The target is a DUF11 domain-containing protein from Pseudonocardiaceae, possibly just one domain of it: MLTTAALLAATLLSGAANVPLPARADISVDLALTSTIVLPGARVELSITNHGPEPLTSATIVVRFGADAGVAQPAPCTFDAAADTLTCPFGPLPVGGTATISTTTYFLLGGPPTRFANTAARTVSTPLDPNSANDTDSEYCTYLGGGFPPPPVPTLYC

The starting antibody Fv, numbered sequentially along each chain, is: VH: QVQLVESGGGVVQPGRSLRLSCAASGFTFNYHAMHWVRQAPGKGLEWVALIGWNGEGTYYADSVKGRFTISRDNSKNTVYLQVNTLRAEDTALYYCARLNYVKSSKMALFLDYWGQGTLVTVSS VL: QSVLTQPPSVSAAPGQMVTISCSGSSSLIEKKTVSWYQHLPGTAPKLLIYDDSSRPSGIPDRFSGSKSGTSVTLGITGLQTGDEADYYCGTFDDNLDRFVFGGGTKLTVL

Structure prediction before any mutation:
Amino acid sequence: MLTTAALLAATLLSGAANVPLPARADISVDLALTSTIVLPGARVELSITNHGPEPLTSATIVVRFGADAGVAQPAPCTFDAAADTLTCPFGPLPVGGTATISTTTYFLLGGPPTRFANTAARTVSTPLDPNSANDTDSEYCTYLGGGFPPPPVPTLYC
Amino acid sequence: QVQLVESGGGVVQPGRSLRLSCAASGFTFNYHAMHWVRQAPGKGLEWVALIGWNGEGTYYADSVKGRFTISRDNSKNTVYLQVNTLRAEDTALYYCARLNYVKSSKMALFLDYWGQGTLVTVSS
Amino acid sequence: QSVLTQPPSVSAAPGQMVTISCSGSSSLIEKKTVSWYQHLPGTAPKLLIYDDSSRPSGIPDRFSGSKSGTSVTLGITGLQTGDEADYYCGTFDDNLDRFVFGGGTKLTVL
Repeated sequence: MLTTAALLAATLLSGAANVPLPARADISVDLALTSTIVLPGARVELSITNHGPEPLTSATIVVRFGADAGVAQPAPCTFDAAADTLTCPFGPLPVGGTATISTTTYFLLGGPPTRFANTAARTVSTPLDPNSANDTDSEYCTYLGGGFPPPPVPTLYC
Repeated sequence: QVQLVESGGGVVQPGRSLRLSCAASGFTFNYHAMHWVRQAPGKGLEWVALIGWNGEGTYYADSVKGRFTISRDNSKNTVYLQVNTLRAEDTALYYCARLNYVKSSKMALFLDYWGQGTLVTVSS
Repeated sequence: QSVLTQPPSVSAAPGQMVTISCSGSSSLIEKKTVSWYQHLPGTAPKLLIYDDSSRPSGIPDRFSGSKSGTSVTLGITGLQTGDEADYYCGTFDDNLDRFVFGGGTKLTVL
């Protein structure tokens, strides 16, 4: 599949008629998790920033949890319990703007100590995002509990 | 089998203190937040306090904030409620309850097991 | 004044059906899951319904739960004298980290 940049380069080298550059919005993704205290879980803050040059019309970000999870209030996102994914729509965002969606997830932990990654990735956006380097982010949690011998105080760090 | 057994209730004068205990068995205690809920004579259920799964974080009803302290000892599978500066309106049957959660389209949270309660009577 | 509103009482004859309503804000009802509790005199409260409509093991299917908007309903069919109890709706407010009960409904089986 040719990138827009590759197509434009091929067009310019051939001397073809002027082809306007397609609209672009460079969206960076940030995922932050902060451990909750009522049950083993995390406060999820999912942010995007539009670096331009065009305003964003829409973007879809998918968060994949690295452990068996549930989400207390998934809206505006949609939670897929079988896949442990949270699909989050973002609406229009001006150049330089930041938007954040927040929710709480609880992990169904019961096995040995483990470290697991939670990832956020942009799956689609309008206009096109040409920069793949900033369209994902990962946040790790470490569960210390349930092993033999068990720790004195089980903990979850994110 | 999940069991929750409260103890430590009794008859006390206003301004005195008691320590209520809730002994838990039949489940992995340190995966669950624990709650105290009370019922005064002729009244409905009133949530009193909770403590987070690993002993971090405590939350209280406004009616008891500053006077009651919830704690837990995960090595003994026990939750405590220190009830200080007791008032006549604290007279109630005190239940301990387990917060459970299950995976669904919204994470469901509920009190699935309760003890039989321990009676606190505050009278002159 | 409870933030979850229930009728103070309901009644019906043995073998009949009743419903018990519970209403509240969107943030407590629509955006959360609701659970129902039976409190028989002299016993521990018992979970009847969780996740709006799910029954724990051992709860007969004549107990049912449903949600519509900011209102939830407990249905009890085939009433028995042993169903005479107080019934509470409840929700965990994970924004404020507290459990919230309705004011309770006394069911009388006449």

All structures and outcomes here are computational predictions of the binding interface, not measurements.

## Round 1: VH 101, VL 94 and 95

Following VH Y101->F + VL D94->N + VL N95->S, the target is predicted to be bound far worse than by the template, the best design so far. In this starting template, VH Y101 hydrogen-bonds to the backbone of target F107, and both VL residues to target Q73. Phenylalanine lacks tyrosine's hydroxyl, but the variant has no reliable pose, so the cause stays open.

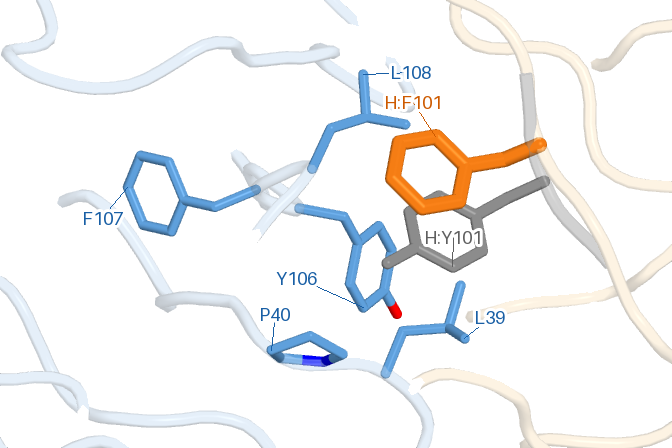
VH Y101->F near target L39, Y106, F107 and L108, with the old side chain gray, the new one orange and the target blue. Throughout, dashed lines are the polar contacts of just the one model drawn; the text counts only contacts that most of the models share.

## Round 2: VH 53 and VL 97

When VH W53->Y + VL D97->E is introduced, predicted binding holds roughly steady, and the template stays. The smaller ring in CDR-H2 loses target I37 and Y143 but hydrogen-bonds to the backbone of target L156. The longer glutamate in CDR-L3 reaches the backbone of target I37 and V38 and forms a salt bridge with target R43. Gains and losses may cancel.

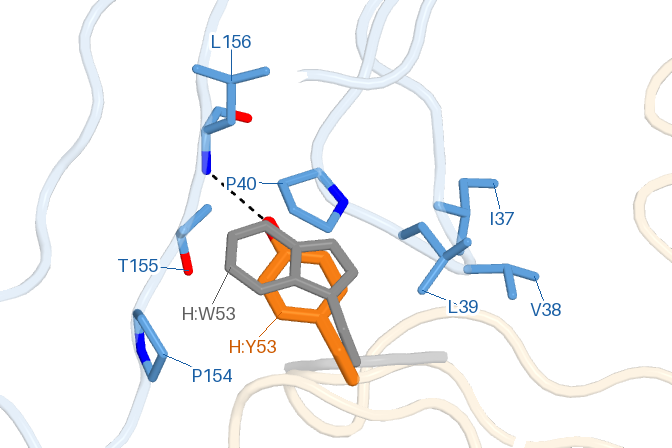
VH W53->Y beside target I37 to P40 and P154 to L156.

## Round 3: VH 32 and VL 31

The VH H32->Y + VL K31->D variant is expected to bind less strongly than the template. Both positions are peripheral: VH 32 loses its faint contact with target L39, and VL 31 still only grazes target Q73. The damage may be indirect, since VH W53 lets go of target I37 and VH Y101 of target Y106.

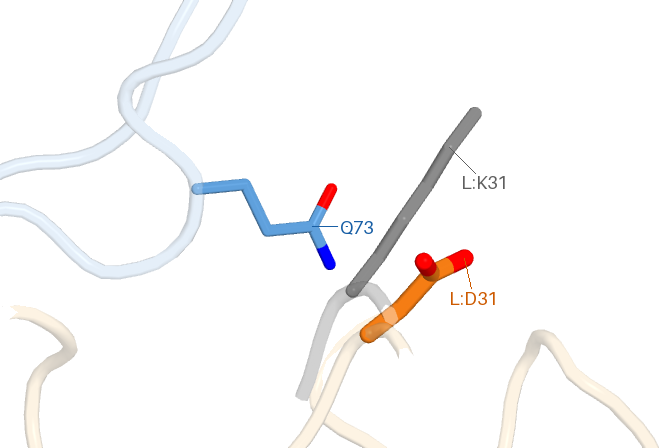
VL K31->D near target Q73.

## Round 4: VH 54 and VL 94

Against the target, VH N54->F + VL D94->G performs far worse than the template in the prediction. VH N54 rests on target P154, and VL D94 bonds to target Q73. One mutation adds bulk and the other removes a polar side chain, but without a dependable pose neither can be singled out.

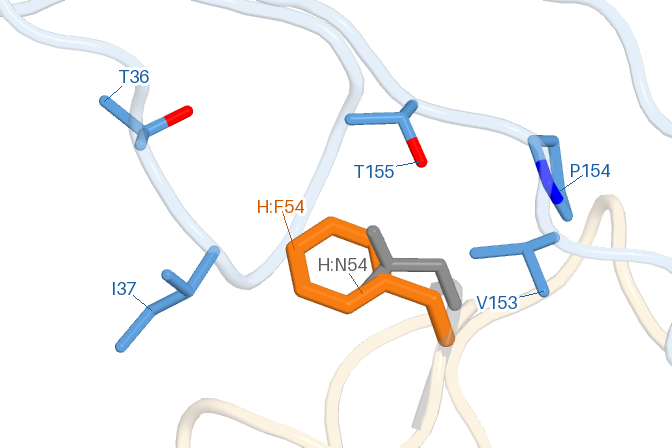
VH N54->F near target I37, V153, P154 and T155.

## Round 5: VH 30, VL 31 and 97

Against the template, VH N30->T + VL K31->D + VL D97->E likely wins on predicted binding, and all three mutations carry forward. VH T30 loosens contact with target P154, while VL D31 settles against target Q73. VL E97 extends from target V38 to T36 and I37, again finding backbone hydrogen bonds. Nearby, VL D94 gains a salt bridge with target R43. Both VL mutations appeared earlier without an improvement, so their partners seem to matter.

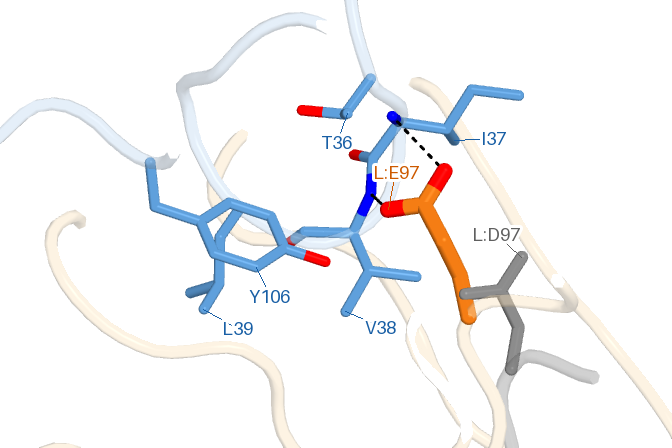
VL D97->E beside target T36, I37 and V38.

## Round 6: VH 53 and 101

With VH W53->Y + VH Y101->R, the target is predicted to be bound better, making this the new template. VH Y53 keeps the backbone pairing with target V38 and adds a hydrogen bond to the backbone of target L156, while VH N54 gains one to target T155. In CDR-H3, VH R101 touches target L39 as well as L108, plausibly through arginine's long aliphatic stem.

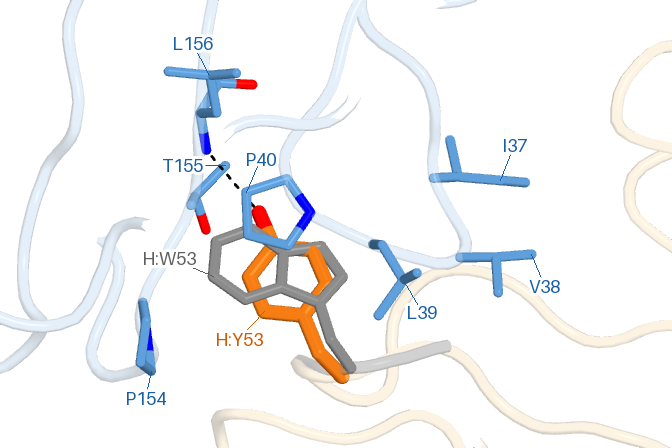
VH W53->Y among target V38, L39, P40, P154, T155 and L156.

## Round 7: VH 53 and 59

When VH Y53->F + VH Y59->W enters the template, computed binding declines sharply. Without the hydroxyl, VH F53 loses the bond to target L156 and its contact with T155. VH W59 merely brushes target V38, where tyrosine lay against both I37 and V38. Either loss could matter, and the pair is dropped.

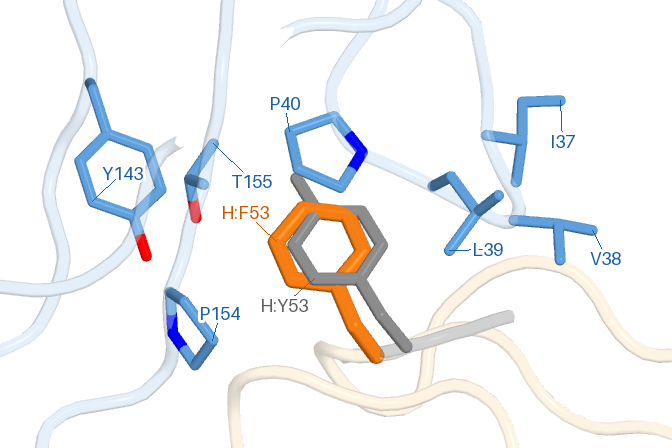
VH Y53->F near target V38, L39, P40, P154 and T155.

## Round 8: VH 52 and 99

The VH G52->N + VH L99->Y variant is modelled as binding far less strongly than the template. VH G52 lies just beside target I37 and V38, and VH L99 rests on target L39. Both replacements are larger and might crowd this loop, though no trustworthy pose is available to check.

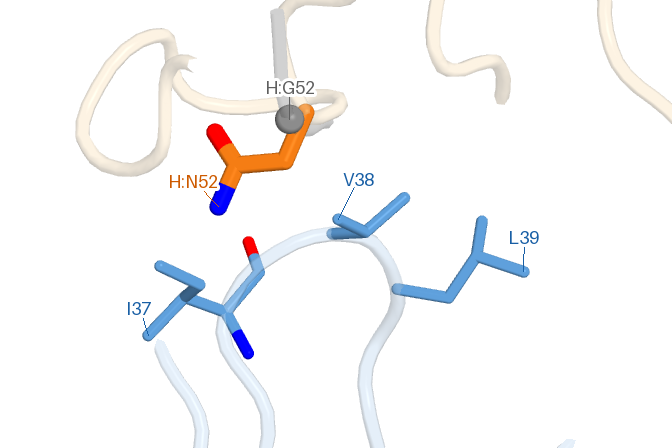
VH G52->N, laid onto the earlier design's pose, near target I37, V38 and L39.

## Round 9: VH 50 and VL 32

VH L50->W + VL K32->Q is predicted to perform far worse than the template. VH L50 meets target V38, and VL K32 hydrogen-bonds to target Q73. Tryptophan may be too large for the leucine's place, but the variant's placement is too uncertain to tell.

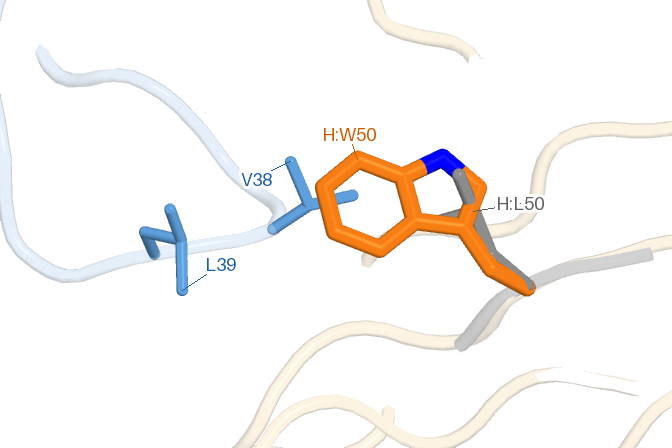
VH L50->W near target V38 and L39.

## Round 10: VL 94 and 97

Against the template, VL D94->S + VL E97->I likely loses on predicted binding, by a wide margin. Serine gives up the salt bridge with target R43 and the hydrogen bond to target T104. Isoleucine's side chain cannot bond to the backbone of target V38 and hardly reaches that residue. Despite its hydrophobic residues, this edge seems to suit acidic partners.

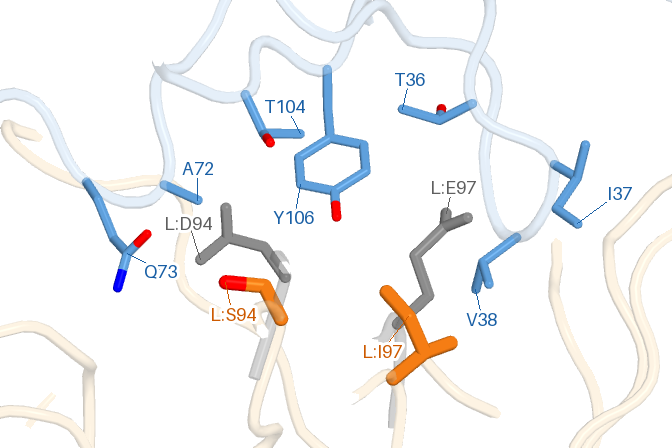
VL D94->S + VL E97->I near target T36, V38, A72, T104 and Y106.

## Round 11: VL 32 and 95

Following VL K32->G + VL N95->K, the target is expected to be bound better, and both mutations join the template. Glycine gives up a hydrogen bond to target Q73, but VL S27 gains one, and VL D31 reaches target P74 and the backbone of A75. Removing the side chain may let CDR-L1 settle closer. VL K95 bonds to target R43 through backbone, so its charge offers no obvious explanation.

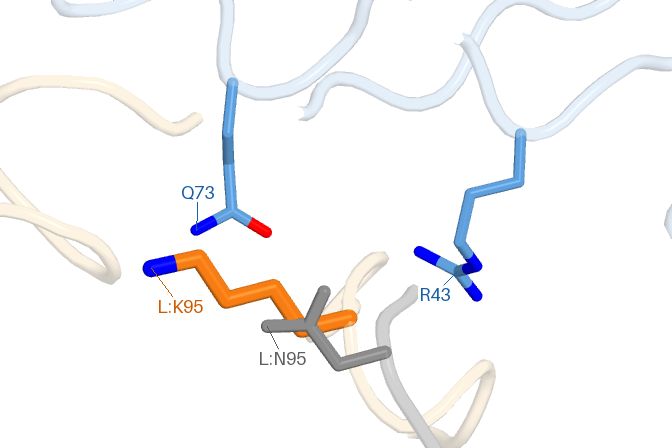
VL N95->K near target R43 and Q73.

## Round 12: VH 53 and 104

When VH Y53->R + VH S104->N is introduced, predicted binding declines relative to the template. VH R53 retains the backbone pairing with target V38 and the contact with P40, but loses L39, P154, T155 and L156. VH 104 only skims target A81 either way, making the missing ring the likelier cause.

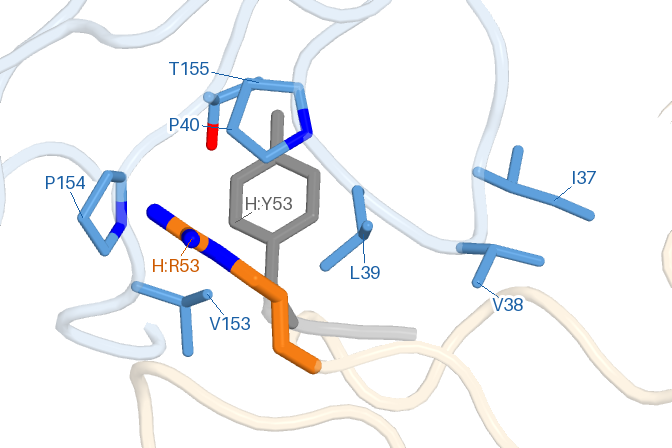
VH Y53->R near target V38, L39, P40, P154 and T155.

## Round 13: VL 28 and 32

The VL L28->V + VL G32->S variant is computed to bind far less strongly than the template. Both positions lose their light contact with the loop around target Q73. VL S27 also loses its bond to Q73, and VL D31 and VH K106 leave target P74. The mutated residues may matter mainly by shaping CDR-L1.

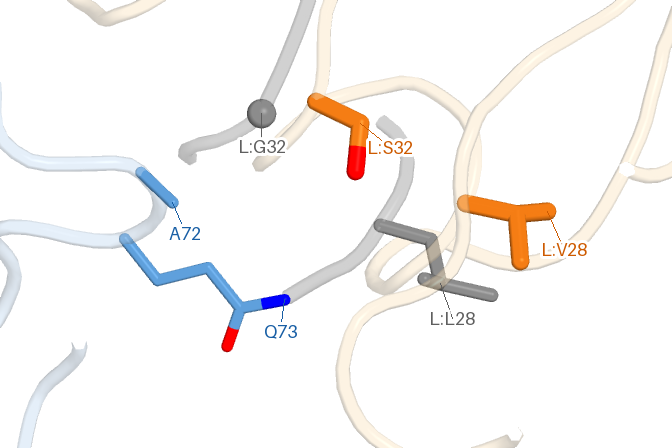
VL L28->V + VL G32->S near target A72 and Q73.

## Round 14: VH 53 and 99

In the model, VH Y53->K + VH L99->V performs far worse than the template. VH K53 loses even the backbone pairing with target V38 and makes only glancing contacts. VH V99 gains contact with target V38 and L39, apparently too little to compensate. As with arginine, a flexible charged chain seems a poor substitute for the ring.

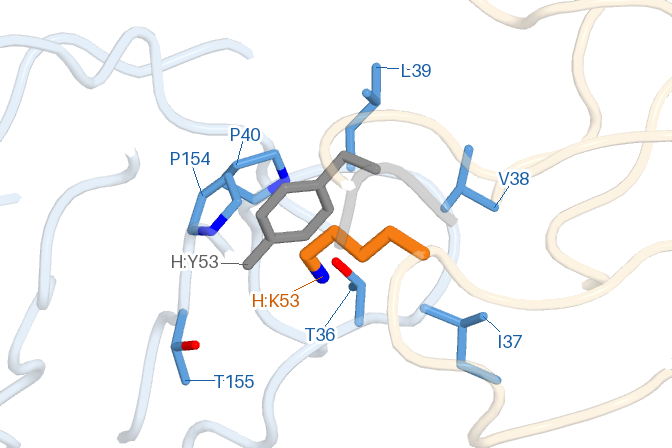
VH Y53->K near target I37 to P40, P154 and T155.

## Round 15: VH 99 and 106

Against the template, VH L99->E + VH K106->I likely loses heavily on predicted binding. VH L99 lies near target V38, and VH K106 rests on target P74. Placing a charge beside a hydrophobic loop could be costly, but with no credible pose this remains a guess.

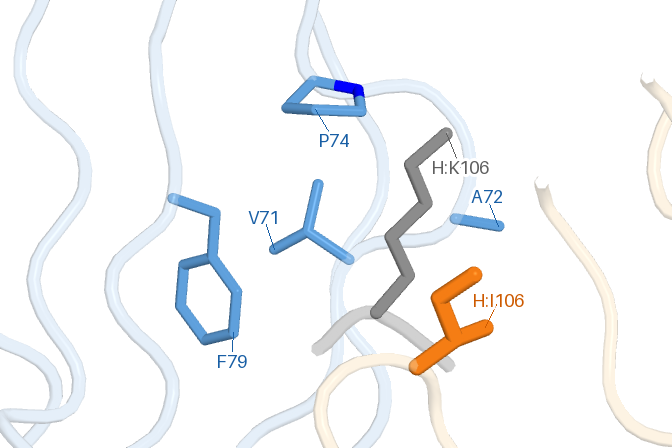
VH K106->I near target V71, A72, P74 and F79.

## What the predictions favor

The best design comes from round 11 and is predicted to bind far better than the start, with a confidently modelled interface. It carries VH N30->T + W53->Y + Y101->R and VL K31->D + K32->G + N95->K + D97->E.

Its sequence is: VH: QVQLVESGGGVVQPGRSLRLSCAASGFTFTYHAMHWVRQAPGKGLEWVALIGYNGEGTYYADSVKGRFTISRDNSKNTVYLQVNTLRAEDTALYYCARLNRVKSSKMALFLDYWGQGTLVTVSS VL: QSVLTQPPSVSAAPGQMVTISCSGSSSLIEDGTVSWYQHLPGTAPKLLIYDDSSRPSGIPDRFSGSKSGTSVTLGITGLQTGDEADYYCGTFDDKLERFVFGGGTKLTVL

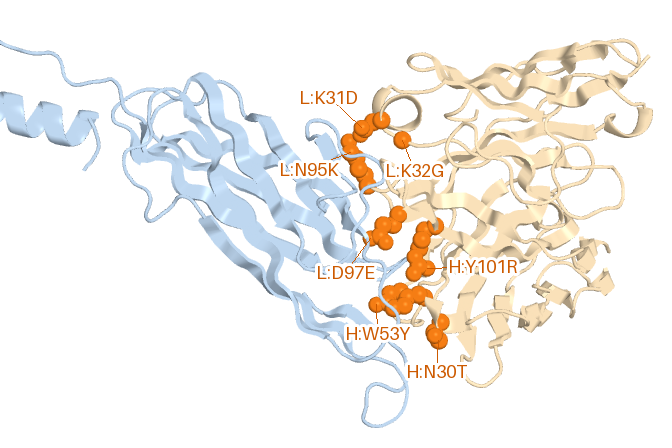
The final complex, with the target pale blue, the binder pale orange and side chains that differ from the start as orange spheres.

The predictions favor an aromatic ring at VH 53, between target L39, P40 and P154, preferably tyrosine, which also bonds to the backbone of target L156. VH A33, L50 and Y59 supply nonpolar surfaces for target I37 and V38, and VH R101 lies against target L39 and L108. VH K103 pairs with target D68 and D84, while VH M107 meets target V71 and Y106; neither position was varied.

In VL, the predictions favor acids at 94 and 97, near target R43 and the backbone of I37 and V38. They also favor D31 with G32, against target Q73 to A75.

They argue against basic residues at VH 53, added bulk at VH 50, 52, 54 or 59, replacing VH L99, removing the CDR-L3 acids, and disturbing VL L28 and G32. Every mutation came with at least one other, so these preferences are inferred from combinations.